# Mutating an antibody against a YdhG-like protein

The surface covered by this antibody consisted of several strands, the loops around them and the start of an N-terminal helix, and it mixed exposed aromatic side chains with charged ones. It belonged to a YdhG-like domain-containing protein from Alphaproteobacteria. All structures were modelled, and computation, not experiment, decided whether a mutation strengthened binding, weakened it or left it alone.

Target sequence: MDFATAEQIGAMIEEIVAAAAPSAKGRAMYGGRVFEMEAGNPKTLFAGFFVYDGHASLEFSHGARFEDPAGHLEGKGKHRRHVKLRTAEDVEAKDVAGFMAQAVRLATEPA

Starting antibody Fv: VH: QVQLVQSGAEVKKPGASVKVSCKAFGYTFLLFAIHWVRQAPGQGLEWVGWINLNSGETNYAQKFQGRVTMTRDTSISTAYMELSRLRSDDTAVYYCARLGYGGEAENIWGQGTMVTVSS VL: DIQMTQSPSSVSASVGDRVTIACRASESVLDDLNWYQQRPGKAPQLLIYAVDLLESGVPSRFSGSGSGTDFTLTINSLQPEDFATYYCQQDLTDYMTFGGGTKLEIK

Co-folded model of the target and the binder:
Amino acid sequence: MDFATAEQIGAMIEEIVAAAAPSAKGRAMYGGRVFEMEAGNPKTLFAGFFVYDGHASLEFSHGARFEDPAGHLEGKGKHRRHVKLRTAEDVEAKDVAGFMAQAVRLATEPA
Amino acid sequence: QVQLVQSGAEVKKPGASVKVSCKAFGYTFLLFAIHWVRQAPGQGLEWVGWINLNSGETNYAQKFQGRVTMTRDTSISTAYMELSRLRSDDTAVYYCARLGYGGEAENIWGQGTMVTVSS
Amino acid sequence: DIQMTQSPSSVSASVGDRVTIACRASESVLDDLNWYQQRPGKAPQLLIYAVDLLESGVPSRFSGSGSGTDFTLTINSLQPEDFATYYCQQDLTDYMTFGGGTKLEIK
Repeated sequence: MDFATAEQIGAMIEEIVAAAAPSAKGRAMYGGRVFEMEAGNPKTLFAGFFVYDGHASLEFSHGARFEDPAGHLEGKGKHRRHVKLRTAEDVEAKDVAGFMAQAVRLATEPA
Repeated sequence: QVQLVQSGAEVKKPGASVKVSCKAFGYTFLLFAIHWVRQAPGQGLEWVGWINLNSGETNYAQKFQGRVTMTRDTSISTAYMELSRLRSDDTAVYYCARLGYGGEAENIWGQGTMVTVSS
Repeated sequence: DIQMTQSPSSVSASVGDRVTIACRASESVLDDLNWYQQRPGKAPQLLIYAVDLLESGVPSRFSGSGSGTDFTLTINSLQPEDFATYYCQQDLTDYMTFGGGTKLEIK
């Protein structure tokens, strides 16, 4: 994917995280960013955004537990799921805000 | 096709520096990070650090902090790792790698660069 | 830093055998545990990611299991090409940590 589209999607993700979890902290990780409910505690990581050749991937640590009636989540991991984003329009079309709200709710629930 | 091609083997004396290059082919260089991993003869893998190729941001393993510098030249799709104040226990094969998070991106390794530090 | 401890450091086995390799993290790495294969004289190659997901092209005789701090790589029905060194690796943090490796040798 081109660099400008990746930056636009990244900015949209940052806004969505800020709205859903104002106290969460982002940090760099390799060529992307991850979000922690408690700054400096990697065990509180709930989402991550990574850019690849053909798409961006928004990873959710607990995505296997999400409601996903439209079937937008991908991945086969025990806990992790992701959404592939190829255009800025995909952020709304694939319900990123809805998934982020679920991610934050699960990350703030008692064990 | 996607590949990482590293500079050739180096022989250095203790106290010198070495700069290894890693040239990328067949993909958008700025979209990824490059990791550097070394392996001393007969030993395991040791992570040295990564560089974000877009921002130039780096993260180094604590062991190498103060002796390693990672840079890139975006105009020629090339990453560099420079290790200073070499000692004999820095003798290793140094790999560059494009490593994704999870299985979403193809992991690509350079062929390795042997750096020998001998007194 | 999170340390990764592998056992055994080496194992001798025959073609057709089943082998298990253990990896322990000094603290939980959640599901951020990967396995690499390195053949002699070659760069490492990703084998398994996210504990139990096979990288593209990896035969189904390889499997991973575990969670948190304790993980296992299993190779069923060993083939000649499987004689290599295997590393576990965590990527929960912004740094990587590799295990010490397990060398699988032909008996």

Antibody residues carry the prefix H: for the heavy chain or L: for the light chain and are numbered sequentially along each. Target residues have no prefix.

In the starting model, CDR-H1 lay against Phe3, Val51, Tyr52 and Asp53, while CDR-H3 reached across the strands to Glu59 and His82. The light chain met Pro42, Lys43 and Arg80, and both chains gathered around Tyr30. Each mutant was made from and compared with the reference, meaning the best design up to that point.

1. H:Leu31→Phe together with L:Asp31→Glu gave a better predicted binder, which became the reference. In CDR-H1, the phenylalanine kept the leucine's contacts with Phe3 and Val51 and extended to Tyr52 and Asp53. In CDR-L1, the aspartate had only grazed His79 and Arg80, whereas the longer glutamate rested against His79. H:Thr28 also gained hydrogen bonds to Asp53, although H:Glu104 lost its salt bridge to Lys84. Both larger side chains plausibly improved the fit, but this mutant could not separate their effects.

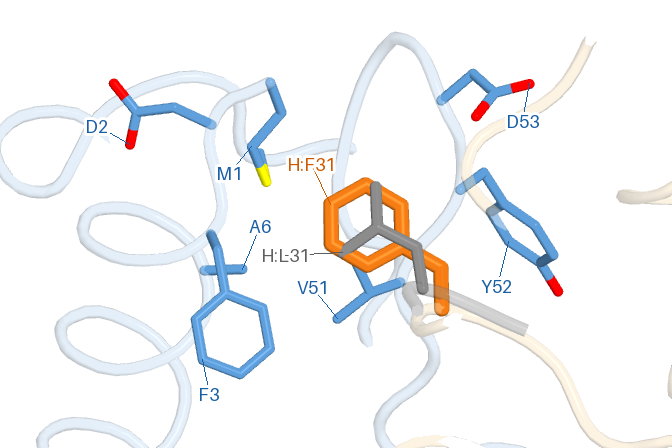
H:Leu31→Phe beside Phe3, Val51, Tyr52 and Asp53, with the old side chain in gray, the new one in orange and target residues in blue. In every panel, a dashed line is a polar contact in that particular model; some don't hold up in repeat predictions, and the text doesn't count them.

2. H:Phe32→Lys with L:Glu31→Arg produced a far poorer predicted binder. The phenylalanine in CDR-H1 had leaned on Tyr52, and the glutamate on His79. The mutant could not be placed reliably on the target, so its contacts were unknown. Losing an aromatic partner for Tyr52 may have hurt, as may bringing a positive charge toward the basic loop containing Lys78 and Arg80.

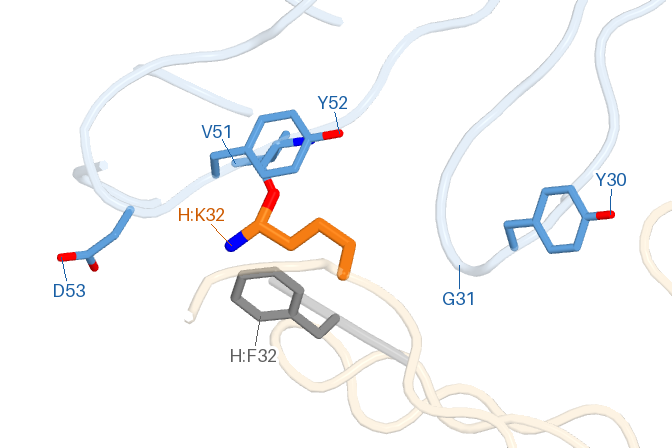
H:Phe32→Lys, shown with Val51, Tyr52 and Asp53.

3. With L:Glu31→Phe alone, the antibody was a poorer predicted binder. The ring kept the contact with His79 and added His62, and the light chain picked up contacts elsewhere with Gly77, Arg27 and Pro42. These gains did not explain the result. One possibility was that an acidic side chain suited this basic edge of the site better than a hydrophobic ring.

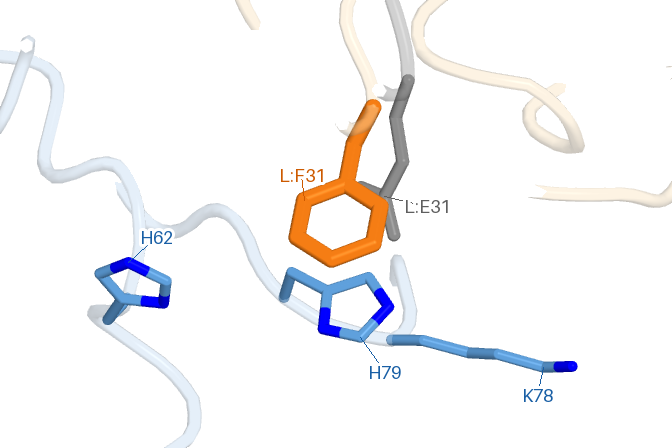
L:Glu31→Phe near His62, Lys78 and His79.

4. H:Glu104→Ile, in CDR-H3, made a poorer predicted binder. The glutamate had lain against Tyr52 and hydrogen-bonded to His82, at the price of sitting near the similarly charged Glu59. Isoleucine removed that repulsion and touched Tyr52 and Glu59, but it lost His82, and CDR-H1 gave up contacts with Tyr52 and Asp53. The polar interaction appeared to be worth more than relief from the nearby charge.

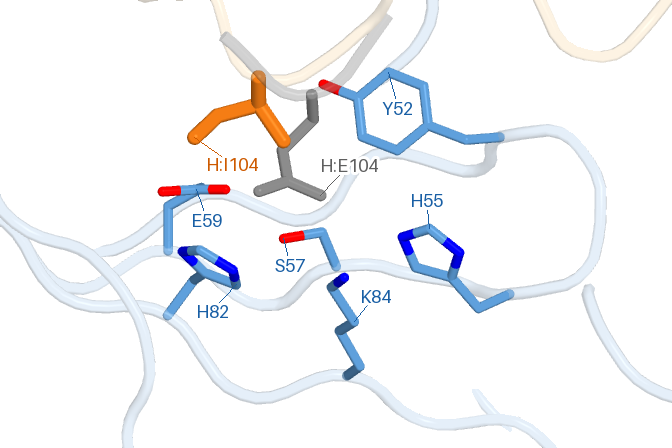
H:Glu104→Ile among Tyr52, His55, Glu59, His82 and Lys84.

5. The H:Ala33→Val mutant was a poorer predicted binder. This CDR-H1 alanine had touched Tyr30, and valine reached Gly31 as well. CDR-H3 regained polar contacts with Tyr52 and Lys84, but H:Thr28 lost its hydrogen bonds to Asp53 and H:Phe31 came away from Tyr52. The branched side chain may have nudged its own loop out of a favorable position.

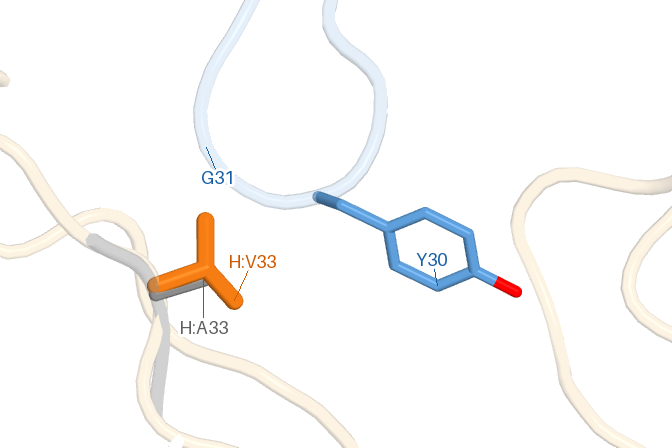
H:Ala33→Val next to Tyr30 and Gly31.

6. H:Phe32→Tyr yielded a better predicted binder and was carried forward. The ring stayed against Tyr52, while the added hydroxyl formed a hydrogen bond to the backbone of Asp53. No other contacts changed, so that bond was the likely source of the gain. Tyrosine can be a useful replacement for phenylalanine when a polar partner lies just beyond the tip of the ring.

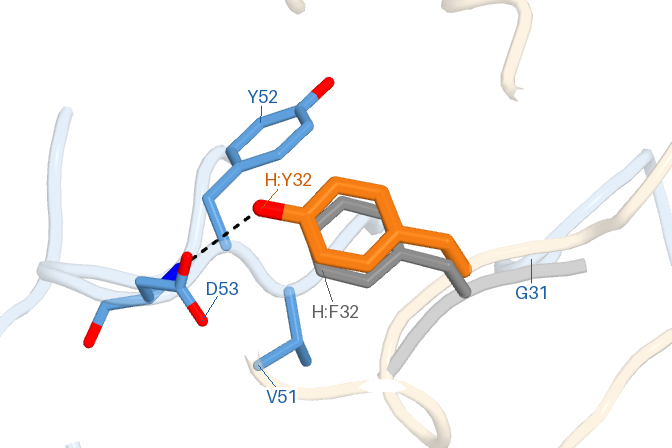
H:Phe32→Tyr, shown with Val51, Tyr52 and Asp53.

7. Pairing H:Asn52→Asp with L:Leu92→Phe resulted in a poorer predicted binder. In CDR-H2, the asparagine had hydrogen-bonded to the backbone of Tyr30. Aspartate, whose charged side chain cannot donate a hydrogen bond, merely brushed Gly31. In CDR-L3, phenylalanine met Pro42 and Lys43 just as leucine had, but Lys43 lost its salt bridge with L:Glu27 and its contact with L:Leu30. Either mutation could have been responsible.

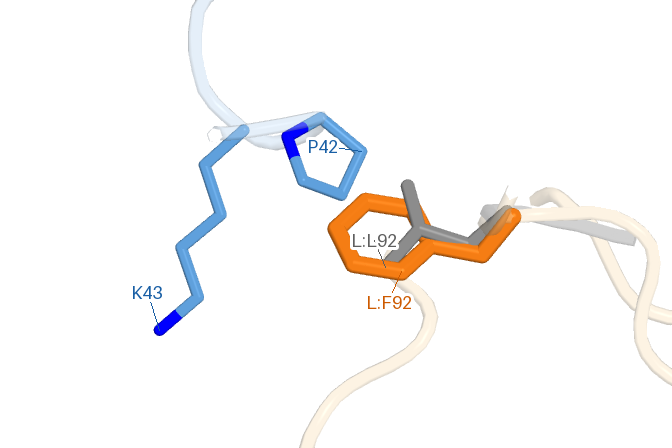
L:Leu92→Phe beside Pro42 and Lys43.

8. L:Asp91→Gly, in CDR-L3, gave a better predicted binder that took over as the reference. The aspartate had made only glancing contact with Met29 and Tyr30, whereas the glycine backbone hydrogen-bonded to Tyr30. That tyrosine exchanged its contacts with H:Ala33 and H:His35 for contact with H:Leu99, and new hydrogen bonds linked H:Tyr101 to Arg80 and L:Glu31 to His79. Removing a charged side chain with no good partner probably let Tyr30 settle more comfortably between the chains.

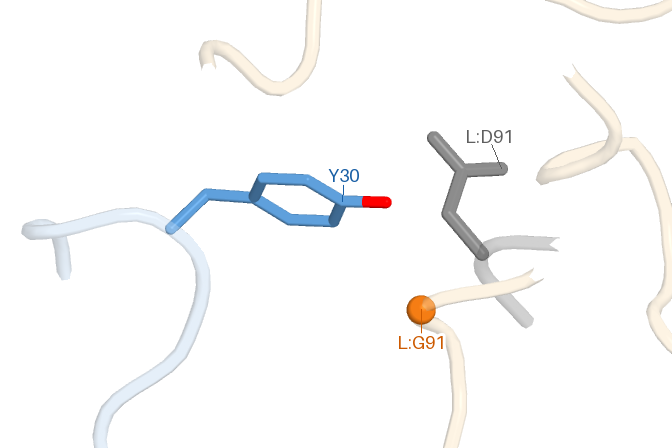
L:Asp91→Gly next to Tyr30.

9. H:Phe31→Leu and L:Glu31→Asp, which restored the starting residues at both positions, made a poorer predicted binder. Leucine held on to Val51 but lost Phe3, Tyr52 and Asp53. Aspartate kept a backbone hydrogen bond to Arg80 but no longer touched His79 or bonded to its backbone. Both smaller side chains seemed to fall short of their partners, in agreement with the first mutant.

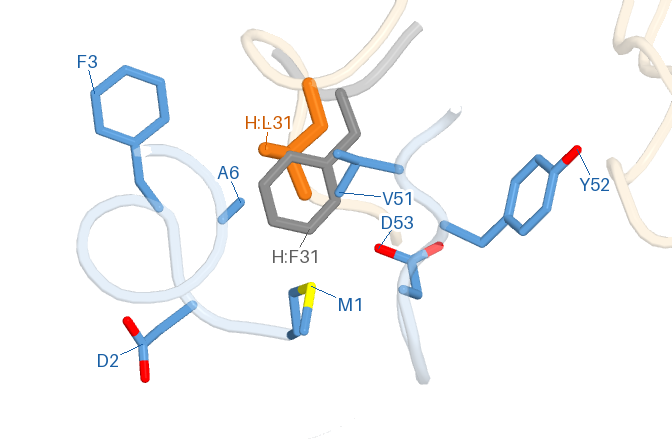
H:Phe31→Leu near Phe3, Val51, Tyr52 and Asp53.

10. The mutant carrying H:Thr28→Lys and L:Asp32→Leu was a much poorer predicted binder. In CDR-H1, the threonine's hydrogen bonds to Asp53 gave way to a bond from lysine to the backbone of Met1. In CDR-L1, the aspartate had hydrogen-bonded to Tyr30, while leucine lay against Arg80, which lost its contacts with H:Tyr101. Each mutation removed a polar link to a central target residue, so both may have contributed.

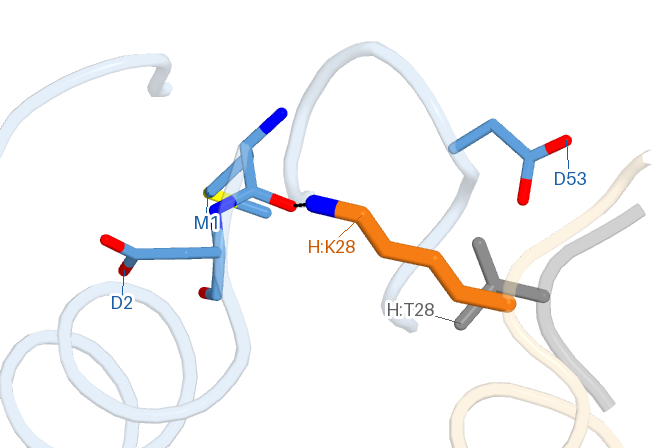
H:Thr28→Lys, shown with Met1, Asp2 and Asp53.

11. L:Asp32→Arg combined with L:Asp94→Glu led to a poorer predicted binder. At the CDR-L3 position, either acid formed a salt bridge with Arg27. The arginine changed more: it gained a salt bridge with Glu59, but gave up the hydrogen bond to Tyr30 and sat close to the positive Arg80. H:Tyr101 also lost its contact with Glu59 and its bond to Arg80. This made the arginine the likelier cause, although it was not tested alone.

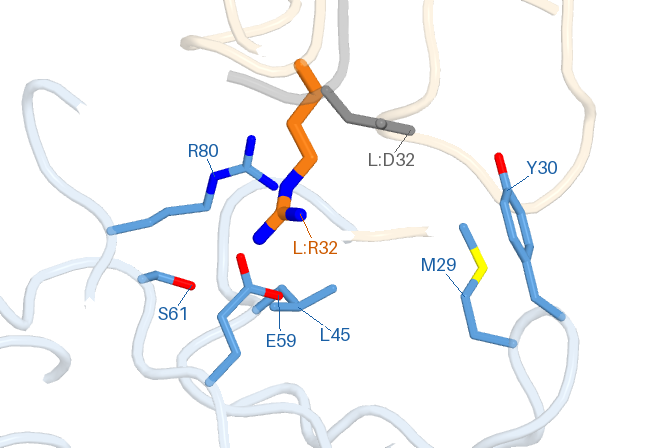
L:Asp32→Arg among Met29, Tyr30, Glu59 and Arg80.

12. After H:His35→Phe, the antibody was about as good a predicted binder as before, and the reference kept its histidine. That residue, at the end of CDR-H1, had scarcely reached Tyr30. Phenylalanine made fuller contact with it, and the salt bridge between H:Glu104 and Lys84 returned. The position evidently tolerated either ring, but the added contacts brought no clear benefit.

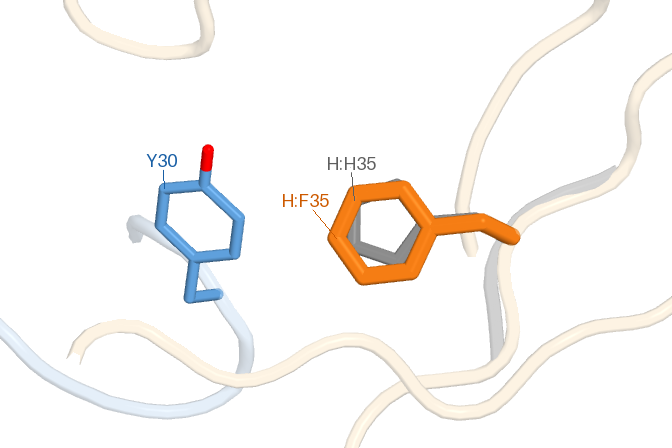
H:His35→Phe beside Tyr30.

13. H:Tyr101→Glu plus L:Leu92→Ile gave a far poorer predicted binder. The CDR-H3 tyrosine had spanned Met29, Tyr30, Phe50, Glu59 and Arg80, of which glutamate retained only Phe50. The isoleucine touched Lys43, giving up the leucine's contact with Pro42 and its backbone hydrogen bond to Arg27. Replacing a well-surrounded ring with an acid near Glu59 looked like the larger disturbance, but the pair left that unproven.

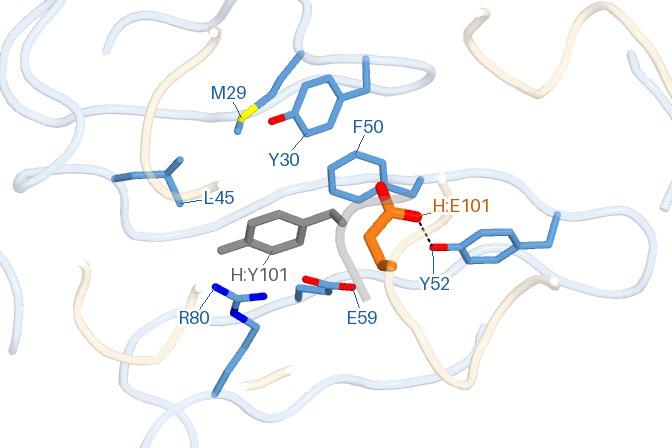
H:Tyr101→Glu among Met29, Tyr30, Phe50, Glu59 and Arg80.

14. With H:Phe31→Leu and L:Thr93→Leu, the result was a much poorer predicted binder. H:Leu31 lost Phe3, though here it kept Val51, Tyr52 and Asp53. In CDR-L3, L:Leu93 touched Pro42 as the threonine had. Farther away, H:Leu99 parted from Tyr30 and H:Tyr101 lost its bond to Arg80. These modest changes did not readily account for so large a drop.

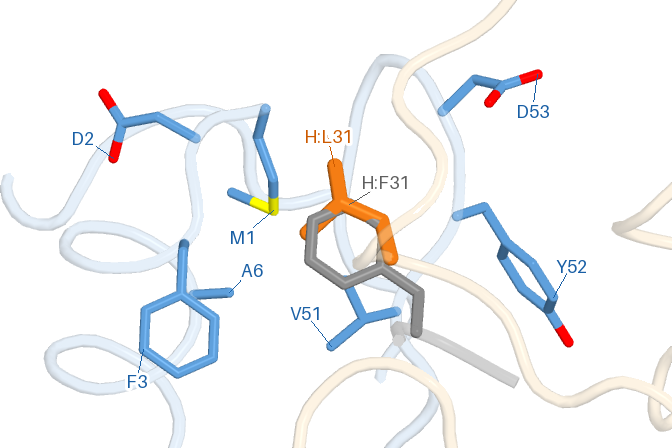
H:Phe31→Leu, shown with Phe3, Val51, Tyr52 and Asp53.

15. H:Phe31→Leu on its own made a poorer predicted binder. Of the phenylalanine's partners only Val51 remained, and elsewhere the links from H:Tyr101 to the side of Arg80 and from L:Asp94 to Arg27 were disturbed, with a backbone hydrogen bond and a salt bridge lost. This mutant isolated the value of the ring, which probably lay in bridging from Phe3 to Tyr52 and Asp53. The drop was smaller than in the previous mutant, suggesting that L:Thr93→Leu had added a cost there.

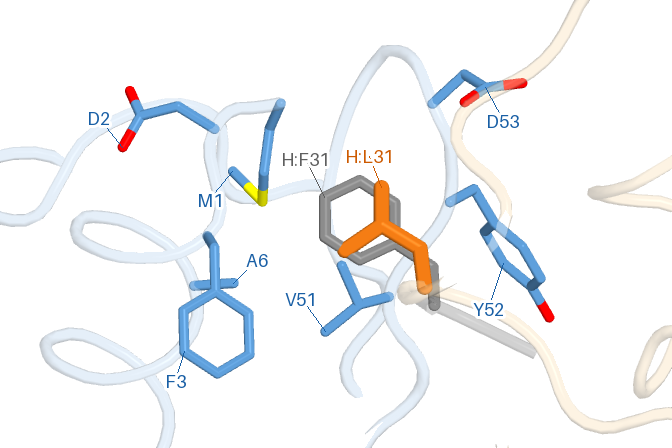
H:Phe31→Leu beside Phe3, Val51, Tyr52 and Asp53.

The best design overall was mutant 8, a far better predicted binder than the starting antibody, with a confidently modelled interface. It carried H:Leu31→Phe, H:Phe32→Tyr, L:Asp31→Glu and L:Asp91→Gly.

Final antibody Fv: VH: QVQLVQSGAEVKKPGASVKVSCKAFGYTFLFYAIHWVRQAPGQGLEWVGWINLNSGETNYAQKFQGRVTMTRDTSISTAYMELSRLRSDDTAVYYCARLGYGGEAENIWGQGTMVTVSS VL: DIQMTQSPSSVSASVGDRVTIACRASESVLEDLNWYQQRPGKAPQLLIYAVDLLESGVPSRFSGSGSGTDFTLTINSLQPEDFATYYCQQGLTDYMTFGGGTKLEIK

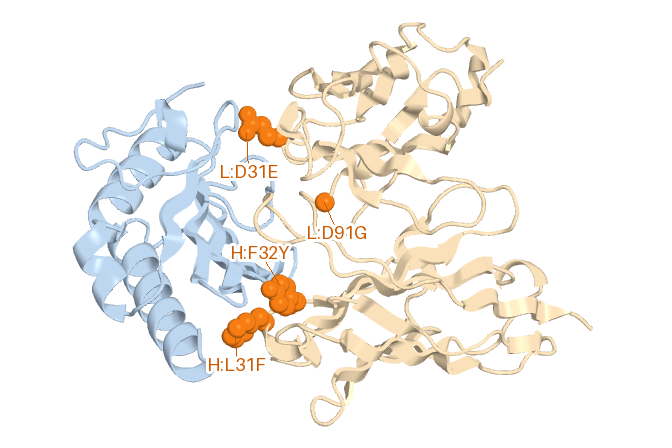
The whole final complex, with the target in pale blue, the antibody in pale orange and the side chains that differ from the start as orange spheres.

On the patch formed by Phe3, Val51, Tyr52 and Asp53, the predictions favored aromatic side chains supported by hydrogen bonds. H:Phe31 spanned the patch, H:Tyr32 offered both a ring and a hydroxyl, and the small, polar H:Thr28 held Asp53. Around Tyr30 they favored room and polar partners, supplied by L:Gly91 and L:Asp32, with H:Ala33 kept small. Over the strands, the preferred designs retained the broad ring of H:Tyr101 and the hydrogen-bonding H:Glu104. Along the basic rim they placed acids, with L:Glu31 by His79 and Arg80, L:Glu27 at Lys43 and L:Asp94 at Arg27.

The predictions disfavored designs that put positive charge near Arg80, exchanged interface aromatics for charged residues, or replaced polar residues such as L:Glu31 and H:Glu104 with hydrophobic ones. The first two warnings rested on paired mutations and were less certain. Extra contacts alone were no guarantee of a better predicted binder, especially when they came at the expense of hydrogen bonds to Tyr30 or Asp53.